The binder covered a largely hydrophobic, helical face of bacterial homoisocitrate dehydrogenase, along with the loops at its edges. All structures and binding outcomes described here were computed, and none was measured.

Target sequence: MPGANLGTRFAVFEAVHGSAPDIAGKGIANPIAVIRSAALLLEHVGHGAAGARIERAVIKTLQAGVGLTGDIGGTGTTATITDQIIKNLGA

Starting binder, a 122-residue nanobody: QVQLQESGGGLVQAGGSLRLSCAVSGSGIIVILVDWYRQAPGKQRELVASLVITGDTKYADSVKGRFTITRDNAKNTVYLQMNSLKPEDTAVYYCHALILNGRPGHSLGQYWGQGTQVTVSS

Numbering runs sequentially along each chain and follows no antibody scheme. At the start, the binder's CDR1 rested on target Phe10, Leu42 and Ile86. CDR2 met target His47, Ala50, Arg53 and Leu89, while CDR3 lay along target Pro31 to Leu41 and also reached Phe10 and Thr78. Each step mutated the running best, initially this design.

Step 1 made G102L and H106F in CDR3, and the variant's predicted binding far outperformed the start. Gly102 had lacked a stable contact, whereas leucine reached target Thr78 and Thr82. Phe106 kept the histidine's contacts with target Pro31, Val34 and Thr78 and added Ala20, Ala29 and Asn30. Burying more nonpolar surface probably helped, though this step could not divide the credit. Both mutations were carried forward.

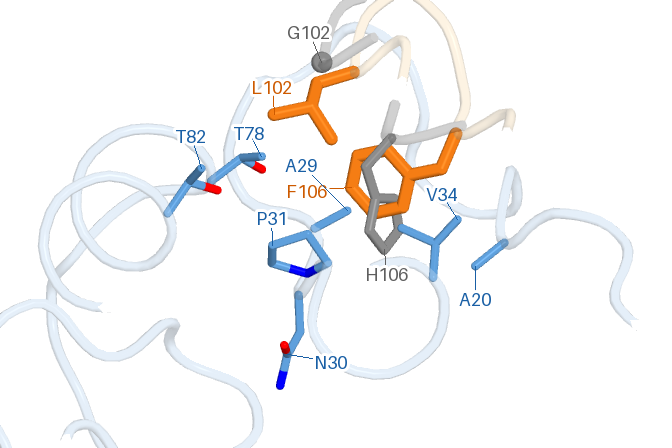
G102L and H106F beside target Pro31, Val34, Thr78 and Thr82, with old side chains gray, new ones orange and target residues blue. Here and below, any dashes link polar atoms that lie close in one sampled model; a bond that most other predictions lack is treated as absent in the text.

Step 2 introduced S50W in CDR2 and H96T in CDR3, which sharply lowered predicted affinity. Ser50 had only grazed target His47, and His96 had leaned on target Phe10. The variant could not be placed reliably, so there were no new contacts to interpret, and it was dropped.

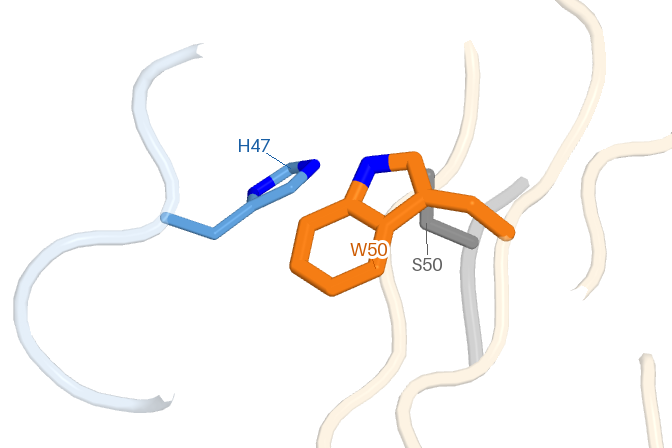
S50W beside target His47.

In step 3, the model said S50M, G105R and S107T greatly weakened the interface. The original residues had made only glancing contacts: Ser50 with target His47, and CDR3's Gly105 and Ser107 with target Pro21, Ala24 and Val34 between them. Larger side chains may not have fitted, but without a trustworthy pose that remained a guess.

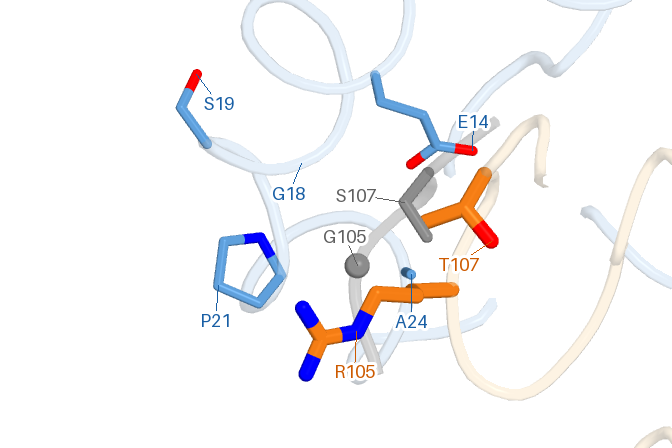
G105R and S107T near target Glu14, Pro21 and Ala24.

Step 4 placed L100I, L102F and L108F in CDR3, and in the prediction they seemed strongly unfavorable to binding. Ile100 added target Ile35, Phe102 added target Pro31, and Phe108 exchanged target Ser37 for Phe13, Val34 and Leu41 while keeping Ala38. These broader contacts did not explain the loss, a reminder that touching more of a target need not mean fitting it better.

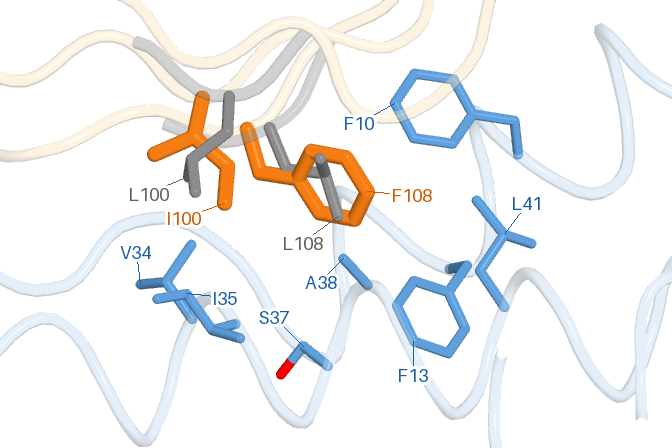
L100I and L108F among target Phe13, Val34, Ile35, Ala38 and Leu41.

Once S50T, L100F and Q110I went in at step 5, the nanobody became a much weaker predicted binder. Previously, Ser50 had brushed target His47, Leu100 had rested on target Val34, and Gln110 had touched target Phe10 while hydrogen-bonding to the backbone of target Gly7. No dependable pose emerged to show which mutation did the damage.

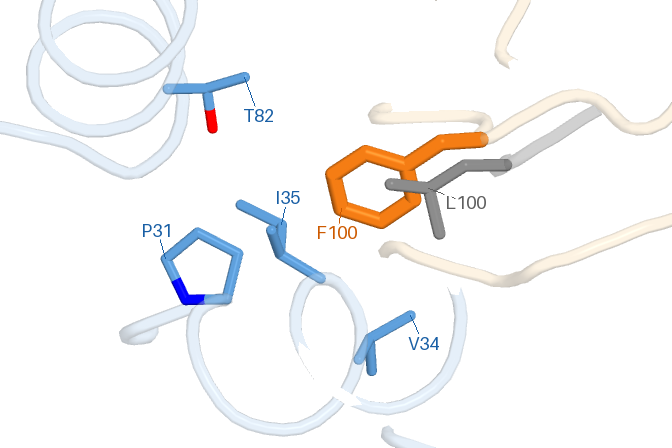
L100F near target Pro31, Val34, Ile35 and Thr82.

In step 6, the F106D variant's modelled binding underperformed the running best. Of the broad patch under the phenyl ring, aspartate retained only target Pro31. A short, charged side chain was presumably a poor cover for this fairly nonpolar surface, so Phe106 stayed.

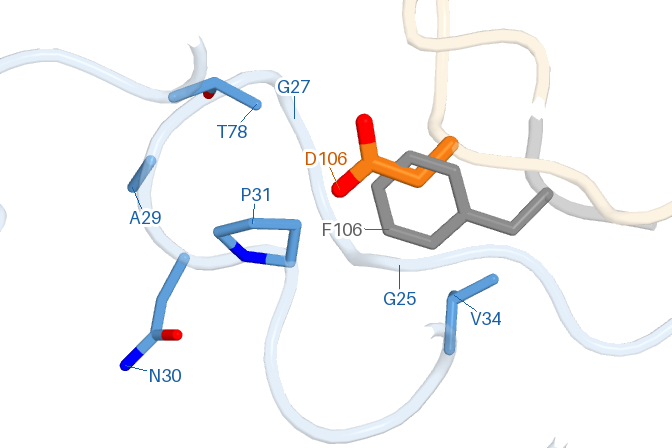
F106D beside target Ala29, Asn30, Pro31, Val34 and Thr78.

Introducing S107Y in step 7 lowered predicted affinity. Like serine, tyrosine merely skimmed target Val34. Binder His96 and Leu98 gained contacts, but Leu102 lost target Thr82 and Phe106 lost target Asn30, suggesting that the ring unsettled its neighbors in the loop.

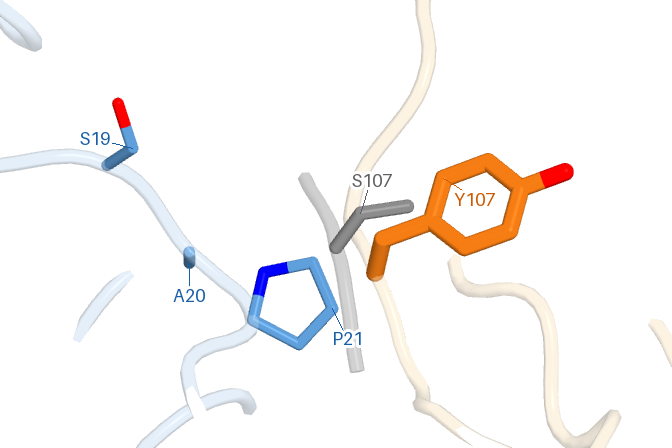
S107Y near target Ser19, Ala20 and Pro21.

Step 8 tried S50T alone, and the model said it severely weakened the interface. Serine had scarcely met target His47, yet one added methyl group left no credible pose. Position 50 may have had little room, or may have helped shape CDR2. This mutation could by itself have accounted for step 5.

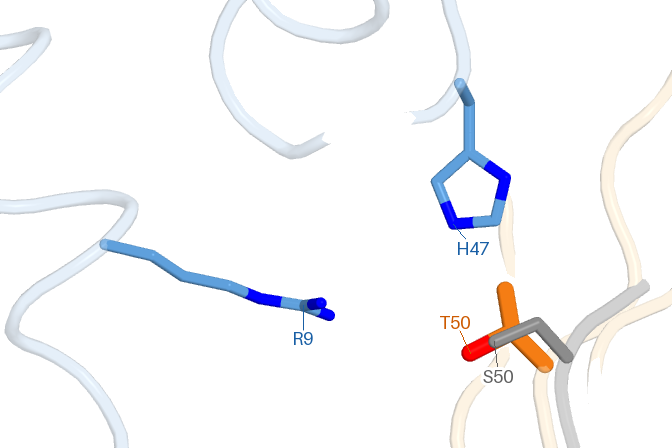
S50T with target Arg9 and His47.

Step 9 combined I53K, L102S and F106S, which appeared highly unfavorable to computed binding. CDR2's Ile53 had sat against target Leu89, while Leu102 and Phe106 had covered the area around target Pro31, Thr78 and Thr82. The new complex was too uncertain to inspect, but replacing hydrophobic contacts with polar groups was a plausible cause.

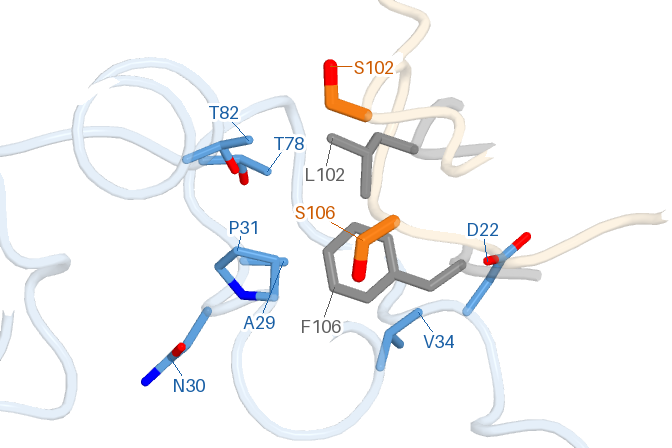
L102S and F106S near target Pro31, Val34, Thr78 and Thr82.

With I53M in step 10, the design became a far weaker binder in the prediction. Isoleucine had nestled against target Leu89, whereas the methionine variant found no reliable placement. Both residues are hydrophobic, so isoleucine's compact, branched shape may have mattered.

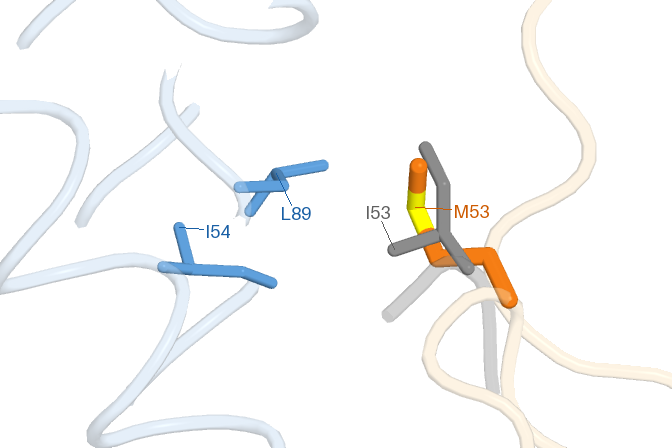
I53M beside target Ile54 and Leu89.

In step 11, the P104G variant's predicted binding outperformed the running best. Proline and glycine both only brushed target Ala24 and Gly25, so contacts offered no explanation. Glycine's freer backbone may have let CDR3 settle more comfortably. P104G was carried forward.

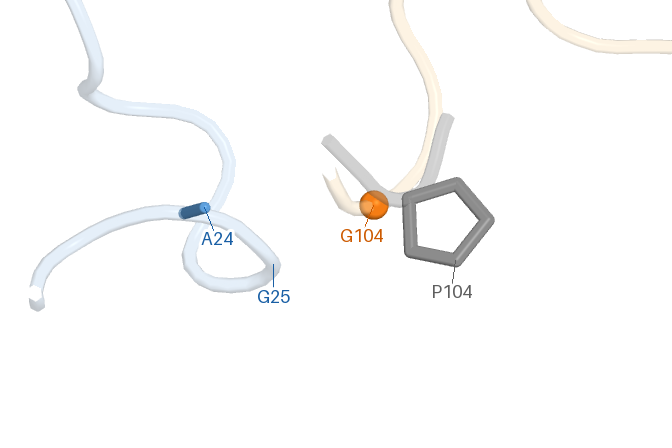
P104G beside target Ala24 and Gly25.

Introducing L102N and L108H in step 12 cut predicted affinity steeply. Leu102 had lain against target Thr78 and Thr82, but asparagine only grazed Thr78 and Ala79. His108 hydrogen-bonded to target Ser37 and touched Val34, giving up the leucine's contact with Ala38. The new polar interaction apparently did not repay the lost hydrophobic packing, and both leucines stayed.

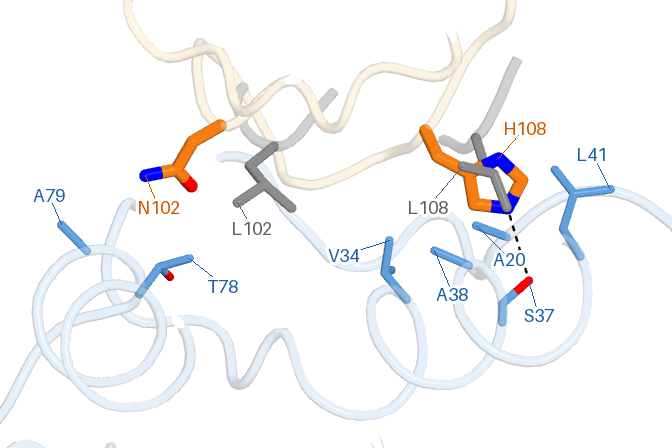
L102N and L108H with target Val34, Ser37, Ala38, Thr78 and Ala79.

In step 13, the model said L98V, G105K and Q110G, all in CDR3, strengthened the interface. Val98 kept the leucine's contact with target Leu41. Position 105 lost its light touch on target Ala24, and position 110 left target Phe10, neither finding a lasting partner. Elsewhere, binder Leu33, Leu102 and Leu108 gained target His47, Pro31 and Leu41 respectively, while binder Asp56 lost target Ala50. The benefit may therefore have come from better overall seating, with no single mutation isolated. All three joined the running best.

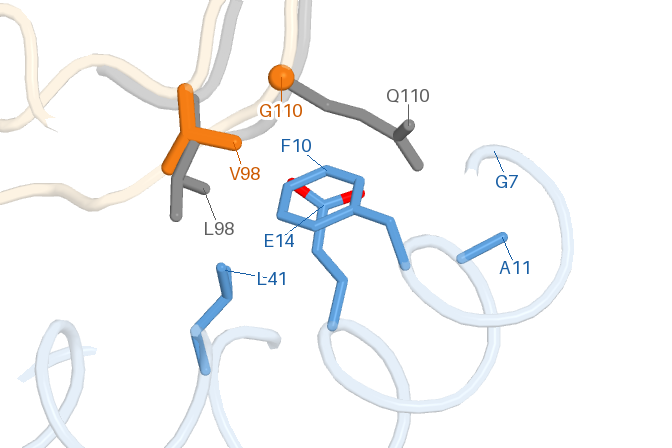
L98V and Q110G near target Gly7, Phe10 and Leu41.

Step 14 placed I32Y in CDR1, where it seemed very unfavorable to predicted binding. Tyrosine kept the isoleucine's contacts with target Ala38 and Leu42, reached Ile54, and hydrogen-bonded to the backbone of Ala38 and Ala39. However, binder Leu33, Ile53 and Leu108 lost target His47, Leu89 and Ser37 respectively. The larger ring perhaps wedged other contacts apart, and it was not kept.

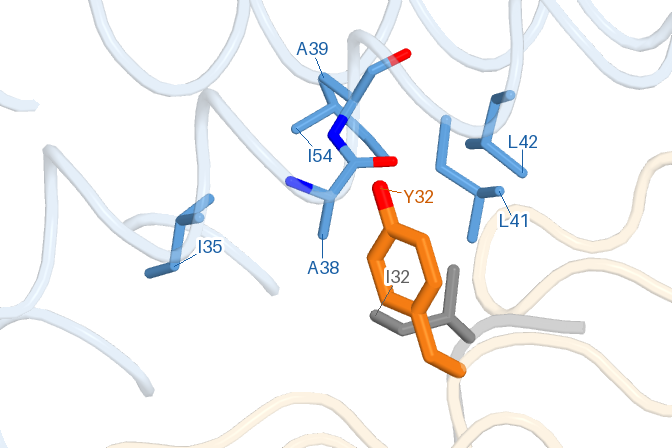
I32Y among target Ala38, Ala39, Leu42 and Ile54.

Once G110H was introduced in step 15, the nanobody became a weaker modelled binder. Histidine restored the contact with target Phe10 that glycine lacked, but the binder shifted and its Leu33 lost target His47. Reaching Phe10 this way may have cost a better fit elsewhere.

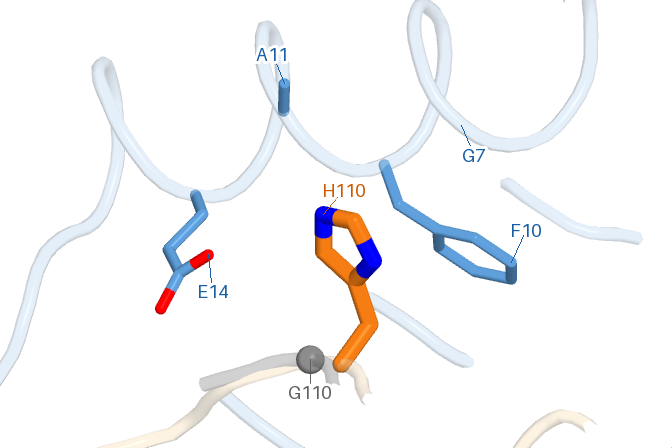
G110H near target Gly7, Phe10, Ala11 and Glu14.

Step 16 paired S50W with G109N, and computed binding fell far below the running best. Where serine had only skimmed target His47, tryptophan pressed against it and target Met1 and Leu6. In CDR3, Asn109 lightly touched target Phe10 and Glu14, where glycine had held no regular contact. Meanwhile binder Leu33 lost target Leu42 and His47, and binder Val52 lost target Ala50, consistent with crowding around position 50.

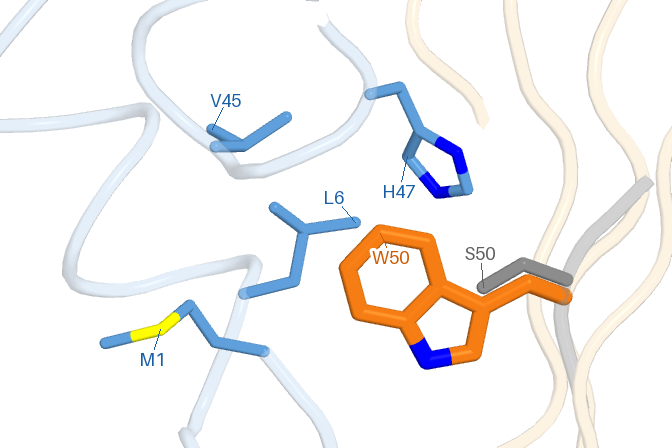
S50W with target Met1, Leu6, Val45 and His47.

Introducing V52F and K105Y in step 17 greatly lowered predicted affinity. CDR2's Val52 had sat among target Leu42, His47 and Ala50, while Lys105 had no consistent partner. Phenylalanine may have overfilled the valine's site, but the variant's pose was uncertain and neither mutation was tested alone.

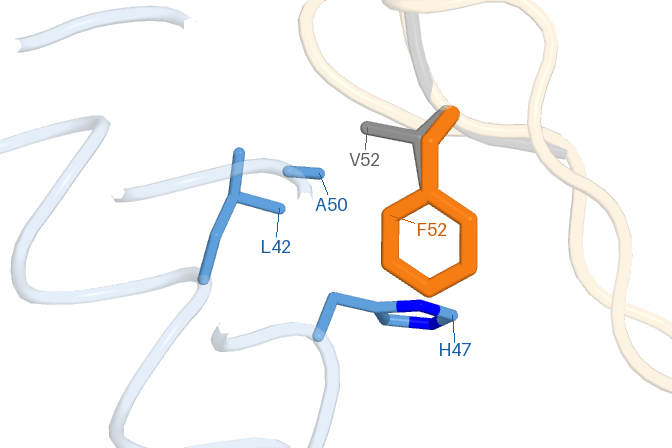
V52F, laid onto the earlier design's pose, beside target Leu42, His47 and Ala50.

The best design overall came from step 13 and carried L98V, G102L, P104G, G105K, H106F and Q110G. Its predicted binding was far better than the start's, with a confidently modelled interface.

Final sequence: QVQLQESGGGLVQAGGSLRLSCAVSGSGIIVILVDWYRQAPGKQRELVASLVITGDTKYADSVKGRFTITRDNAKNTVYLQMNSLKPEDTAVYYCHAVILNLRGKFSLGGYWGQGTQVTVSS

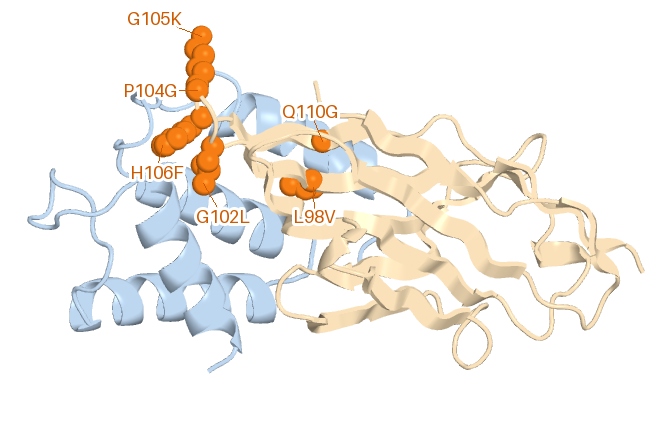
The final complex, with the target pale blue, the binder pale orange and side chains that differ from the start as orange spheres.

Against this target, the predictions favored a hydrophobic CDR3 face: Phe106 and Leu102 over target Pro31, Thr78 and their neighbors, Leu100 on target Val34, and Leu108 and Val98 around target Leu41. They also favored glycine at binder position 104 and, as a set, Val98, Lys105 and Gly110.

In CDR1 and CDR2 they favored aliphatic side chains of moderate size, with Ile32, Leu33 and Val52 around target Leu42, and Ile53 on target Leu89. The polar contacts persisted but were never tested by mutation: binder Thr54 and Asp56 engaged target Arg53 through a hydrogen bond and a salt bridge, and binder Lys58 hydrogen-bonded to the backbone of target Gly46.

The predictions went against every variant that enlarged binder Ser50, put polar residues in place of Leu102, Phe106 or Leu108, or added rings at 32, 52, 107 or 110, although several of those mutations were seen only in combination. On the whole, they favored preserving the fit across all three loops over adding contacts at any one position.